# Side-chain changes in a minibinder against a Methanobacterium WYL domain-containing protein

Target, the WYL domain-containing protein or a domain of it: MKNVICSAIQSKKMIKFNYEDSARVAEPYCYGESKTGNEFLRAFQVKGKSKSGKPVGWKLFRASKIKSVAVTDKYFVIGHHYSKEPVIKNSHCCIKL

Starting binder, 69 residues: QDEVREVARRFGDYFDSVYELYKEGLPEDAAVLLQAVMKEEPPYSPEERRAMRRALEQIERRIERQRRQ

Computed backbone of the complex, before any changes:
């Protein structure tokens, strides 16, 4: 999973995956570990369900709950300034501006 | 009475992630995120900051309970 997500971050391609039994499409920005050692993906979701009722927007996905991840053929442009990720302390890969 | 849920409802965005981390049993990660977003510019109103402080206190109490046996 790490190689797929990092490839998409580096190439600025959208990913699709299942999360909590629902399909998501998102723009991946940063993948890595918190200070407690848990792995997270910071991404801007563009399609899919949301528990908060806001399906489009910034999400923090727990890597252990990401299923069936695939890189799509759709590129994204960095449209939101993203200077720092507060939770991900030890990144595997994060988007370069 | 769930202050973390209330700030997620009121403010959305990264506050939704604070609530998700809290519900996942990761209160340390939730506290890190909440403390960071409370300091964003432009600053929140005093009433908004009080609501966020109450949520942070709830998270801190859970962290303390997890450290005790």
């Amino acid at each position: 999973m790490k190689n797929v997500i990092c490839s998409a971050i580096q190439s600025k391609k959208m990913i699709k995956f299942n999360y909590e039994d629902s399909a998501r499409v998102a723009e991946p920005y940063c993948y890595g570990e918190s200070k407690t050692g848990n792995e997270f993906l910071r991404a801007f979701q563009v399609k899919g369900k949301s528990k908060s009722g806001k399906p489009v927007g910034w999400k923090l996905f727990r890597a252990s709950k990401i299923k069936s991840v695939a890189v799509t053929d759709k590129y994204f442009v960095i449209g939101h300034h993203y200077s720092k990720e507060p939770v991900i302390k030890n990144s595997h890969c994060c988007i370069k501006l | 009475q769930d202050e973390v849920r209330e700030v997620a409802r009121r403010f959305g965005d990264y506050f939704d992630s604070v609530y998700e981390l809290y519900k996942e049993g990761l209160p340390e990660d939730a506290a890190v995120l909440l403390q960071a977003v409370m300091k964003e510019e432009p600053p929140y109103s005093p009433e908004e900051r009080r609501a966020m402080r109450r949520a942070l206190e709830q998270i801190e109490r859970r962290i303390e309970r997890q450290r005790r046996q």

The site centres on target strands carrying hydrophobic F40, W58 and L60 among basic R42, K59 and R62. Around them lie K65, a polar patch at S34, T36 and N38, the S50 to K54 loop, and P86 and V87. The binder meets this surface mainly with its second and third helices. All structures and binding outcomes here are computed, not measured.

## D29N

The D29N mutant should bind the target far less avidly than the running best, here the starting binder. On helix 3, binder D29 hydrogen-bonds to target S34 and T36. Asparagine has a similar shape but no charge and a different bonding pattern, which may suit these hydroxyls poorly. The variant cannot be placed reliably, so its contacts are unknown, and D29 stays.

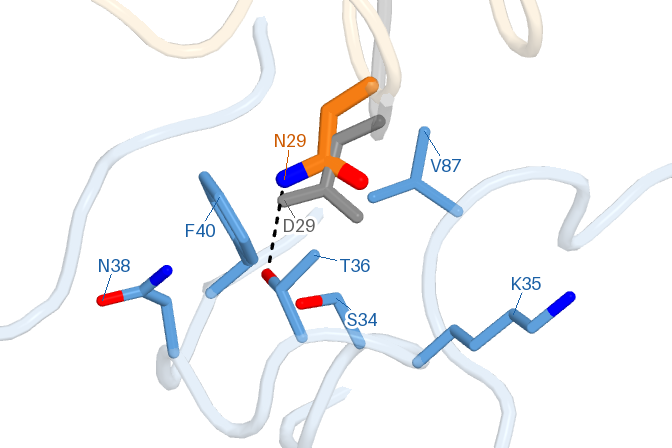
Binder change D29N near target S34, T36 and N38, with the old side chain gray, the new one orange and target residues blue. Dashes in these pictures mark polar contacts in a single prediction; the text counts only contacts that most of the models share.

## L26I

After L26I, the predicted affinity is lower. Binder L26, in the loop between helices 2 and 3, rests against target N38 and F40. Isoleucine is similarly hydrophobic but branches nearer the backbone, which may fit this turn less well. With no dependable pose to check that idea, the cause stays open. Leucine is kept.

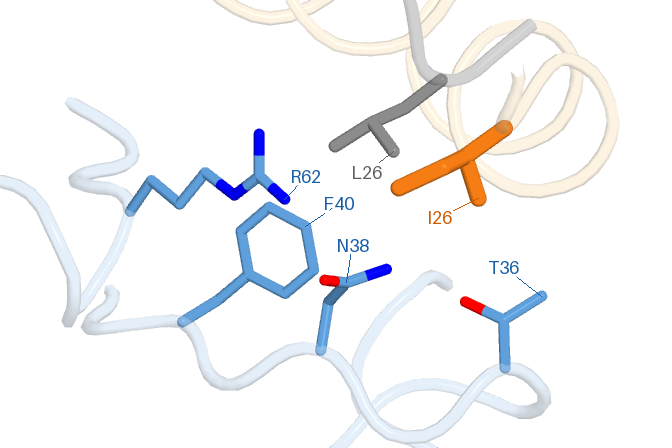
Binder change L26I beside target N38, F40 and R62.

## E20V

Once E20V is introduced, the design is expected to be a weaker binder. Binder E20, on helix 2, forms a salt bridge with target K51 but also lies near the target's own E20. Valine removes both the attraction and the repulsion, and the attraction may matter more. The variant's position is uncertain, and the change is dropped.

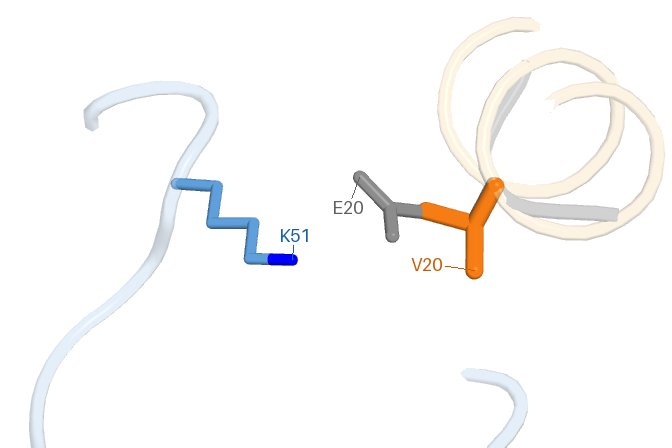
Binder change E20V near target K51, with the variant laid onto the earlier design's pose.

## E20Y

Against the running best, E20Y is predicted to give a poorer binder. Tyrosine offers more reach than valine and a hydroxyl, but it cannot form the salt bridge to target K51 either. Again no trustworthy pose emerges. Both results suggest that this position favors a negative charge, and glutamate remains.

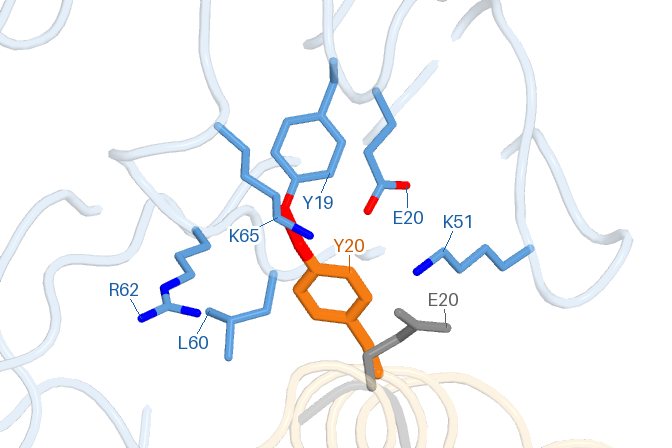
Binder change E20Y among target Y19, E20, K51, R62 and K65.

## D13G

Carrying D13G, the binder is predicted to bind much more readily. Binder D13, in the loop just before helix 2, has no lasting target contact, and glycine only grazes target W58 and K59. The telling difference is next door: binder Y14 gains a backbone-to-backbone hydrogen bond with target W58, a hydrogen bond to R42 and contact with K59.

Glycine plausibly lets the loop bend or approach closely enough for that pairing. Binder S17 loses its bond to target R42, binder E20 its bridge to K51, and binder L21 its contact with L60. Even so, this design becomes the running best.

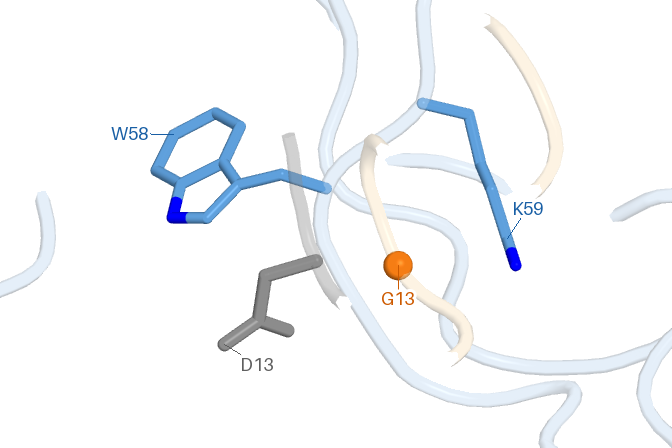
Binder change D13G beside target W58 and K59.

## D29T

With D29T in place, the target should be engaged about as well as by the running best. Binder D29 now hydrogen-bonds to target S34, T36 and N38. Threonine gives up those bonds, keeps contact with target F40 and adds V87, while binder E20 picks up target Y19 and K65.

These gains may offset the losses, which include binder L26's contact with target N38. The charge at position 29 therefore looks dispensable here, although D29N was tried before G13 was present. The running best is unchanged.

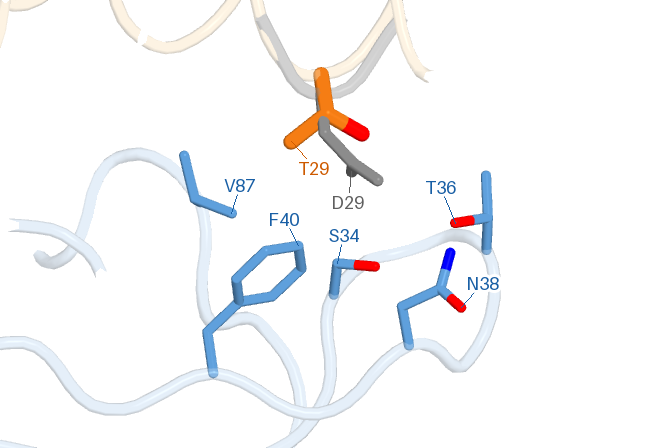
Binder change D29T among target S34, T36, N38, F40 and V87.

## K23R

The K23R mutant should bind more avidly than the running best. On helix 2, lysine and arginine both sit near the like charge of target K51, so that contact does not explain the gain. A turn away, binder E20 gains a hydrogen bond and packing with target Y19 and a salt bridge to K65. These may contribute, though they also appear with D29T without a net benefit. R23 is carried forward with G13.

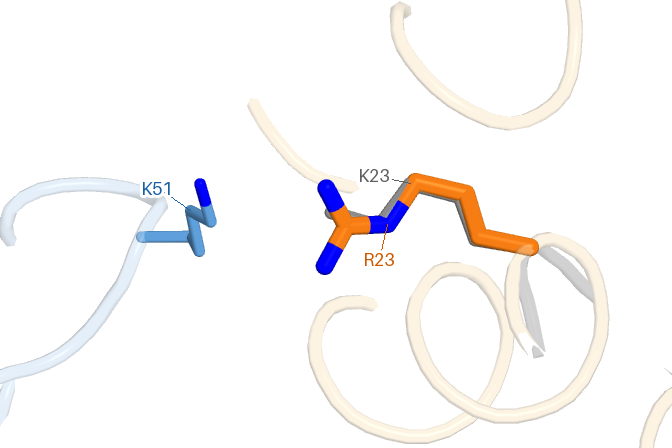
Binder change K23R next to target K51.

## D16K

After D16K, the computed affinity is much lower. Binder D16, on helix 2, hydrogen-bonds to the side chain and backbone of target S52 and forms a salt bridge with K59. Lysine still touches S52 and bonds to its backbone, but loses the other interactions and brings positive charge to a lysine-rich patch.

Hydrogen bonds from binder R9, Y14 and S17 to target K54, W58 and L60, respectively, also disappear. This suggests that the aspartate steadies the whole stretch, and it is retained.

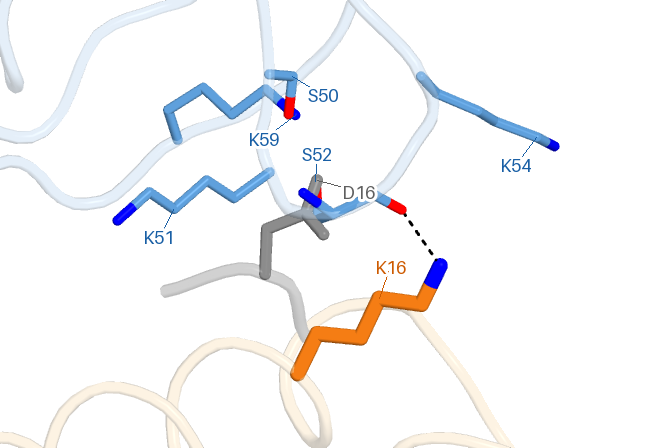
Binder change D16K near target S52, K54 and K59.

## Y19A

Once Y19A is introduced, the design is predicted to be a tighter binder. Neither tyrosine nor alanine at this helix 2 position holds a target contact, so the interface offers no explanation. Alanine favors helices and might help the binder hold its shape. A19 joins G13 and R23 in the running best.

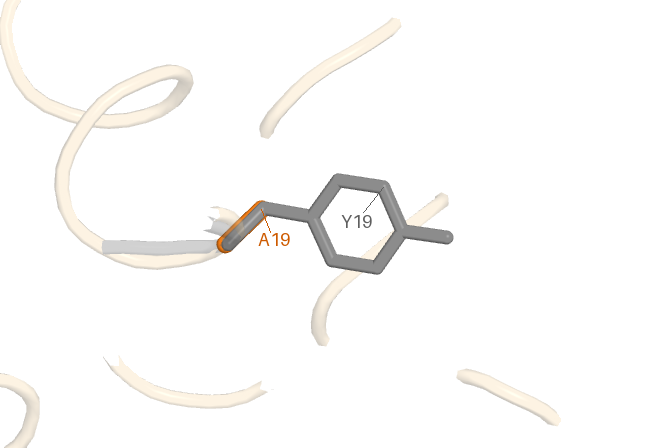
Binder change Y19A, with no target residue close enough to be drawn.

## D29R

Against the running best, D29R is predicted to leave a far poorer binder. Aspartate fits against target T36 and F40 while bonding to S34, T36 and N38. Arginine is much longer and oppositely charged, so crowding or repulsion from the basic site may be responsible. The variant has no reliable placement, and D29 stays.

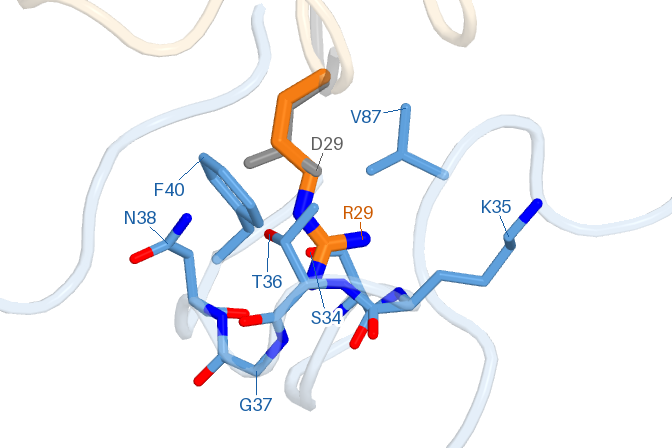
Binder change D29R near target S34, T36, N38 and F40, with the variant laid onto the earlier design's pose.

## L26G

Carrying L26G, the binder is expected to bind less readily. Binder L26 now lies against target N38 and R62, whereas glycine merely brushes R62. Nearby binder E24 also loses its salt bridge to R62 and its packing against K65. Taken with L26I, this suggests that both the bulk and the shape of leucine help seat the loop, and it is kept.

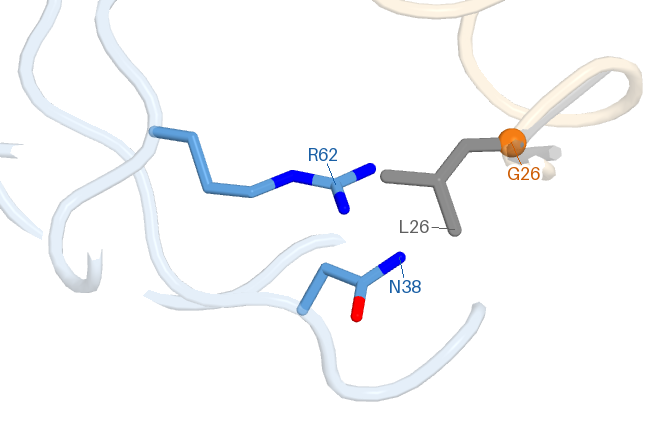
Binder change L26G beside target N38 and R62.

## E20W

With E20W in place, the target should be engaged far worse than by the running best. Binder E20 bonds to target Y19 and pairs with K65. Tryptophan instead settles against target F40, L60, F61 and R62, and the binder shifts.

Binder Y14 loses its hydrogen bonds to target R42 and W58 and finds K84 and P86, while binder R9 lets go of K54. The new hydrophobic contact apparently cannot repay the lost polar ones, so the change is set aside.

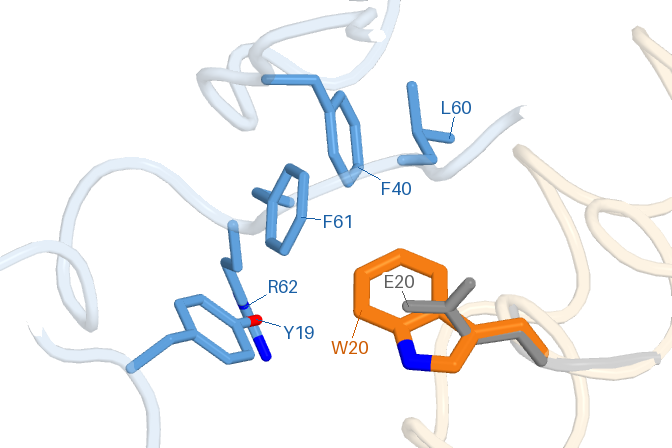
Binder change E20W near target Y19, F40, L60, F61 and R62, with the old binder laid onto the new pose.

## V32T

The V32T mutant should bind about as avidly as the running best. On helix 3, both residues contact target V87, although binder L33 loses touch with P86. Threonine has nearly the shape of valine, which may be all this contact requires. The running best keeps V32.

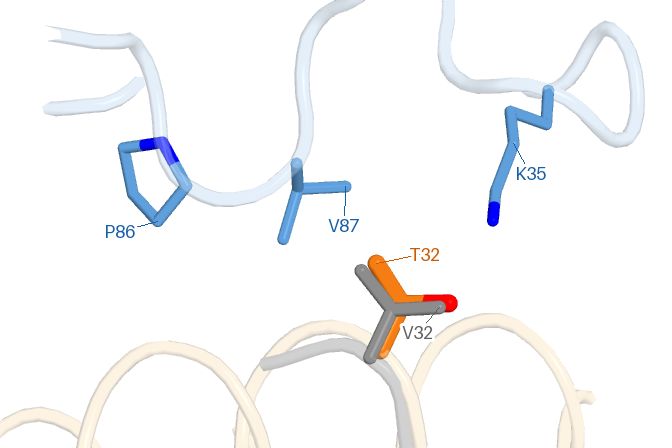
Binder change V32T near target K35, P86 and V87.

## E24R

After E24R, the predicted affinity falls sharply. Binder E24, on helix 2, forms salt bridges with target R62 and K65 despite the nearby target E20. Arginine would face those basic residues with a like charge, a likely cause, although the variant yields no credible pose. The change is discarded.

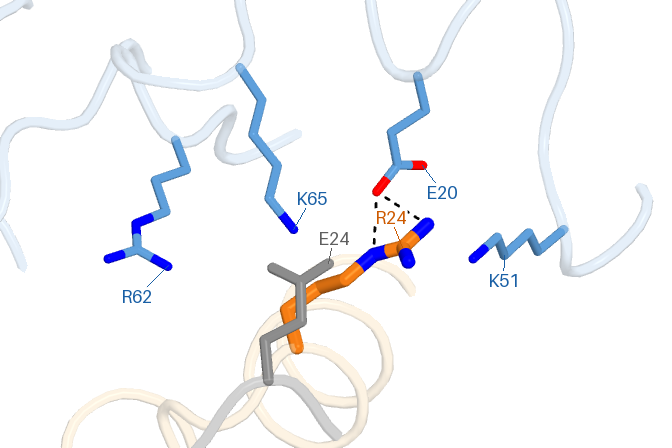
Binder change E24R among target E20, K51, R62 and K65.

## L33E

Once L33E is introduced, the design is expected to be a much weaker binder. Binder L33, on helix 3, nestles against target L60, P86 and V87. Glutamate keeps only V87 and gains a salt bridge to R42, while binder Y14 loses its bond to R42 and its contact with K59. The new bridge seems poor compensation for placing a charge in a hydrophobic patch. L33 stays.

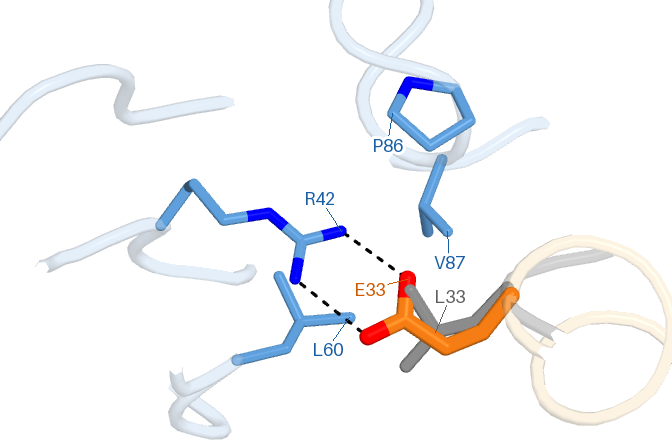
Binder change L33E among target R42, L60, P86 and V87.

## E24D

Against the running best, E24D is predicted to leave binding essentially unchanged. The shorter aspartate preserves the salt bridges to target R62 and K65 and leans on R62 instead of K65. Alongside E24R, this suggests that charge matters more than length here. E24 remains in the running best.

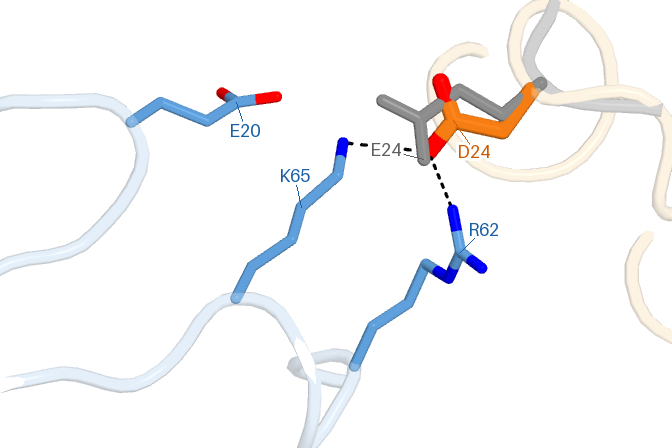
Binder change E24D near target E20, R62 and K65.

## L33F

Carrying L33F, the binder is predicted to bind far less readily. Phenylalanine still contacts target L60 and V87 but misses P86, and binder R9 loses its backbone hydrogen bond to target K54. These modest losses only partly explain so large a drop. The rigid ring may fit poorly where leucine sits comfortably, and the change is not kept.

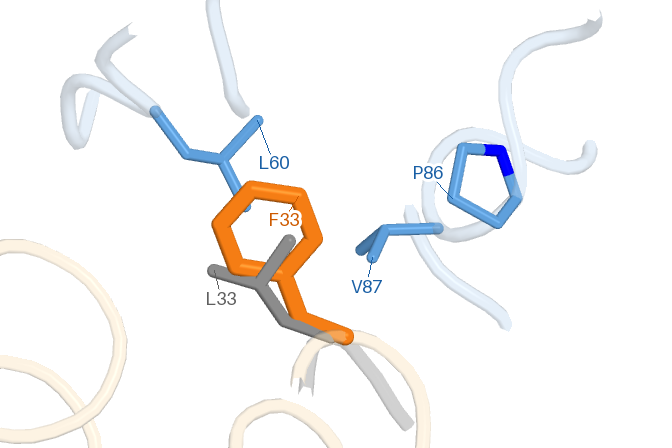
Binder change L33F beside target L60, P86 and V87.

## D13G + Y19A + K23R

The best design overall combines these changes and is predicted to bind far better than the starting binder, with a confidently modelled interface.

Final binder: QDEVREVARRFGGYFDSVAELYREGLPEDAAVLLQAVMKEEPPYSPEERRAMRRALEQIERRIERQRRQ

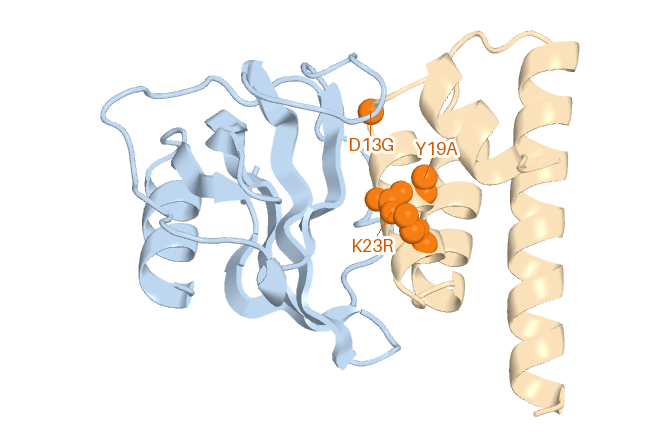
The final complex, with the target pale blue, the binder pale orange and side chains that differ from the start shown as orange spheres.

The predictions favor acidic binder residues facing the target's basic ones: D16 at target S52 and K59, E20 at Y19 and K65, and either glutamate or aspartate at position 24 for R62 and K65. They also favor leucine at binder position 26, against target N38 and R62, and at 33, against L60, P86 and V87. Position 29 accepts aspartate or threonine, and position 32 valine or threonine.

Glycine at binder position 13 gives the largest predicted gain, probably by letting Y14 bond to target R42 and the W58 backbone. Alanine at 19 and arginine at 23 also help, for less certain reasons.

The predictions argue against positive charge at binder positions 16, 24 and 29, asparagine at 29, valine or the tested aromatics at 20, isoleucine or glycine at 26, and glutamate or phenylalanine at 33.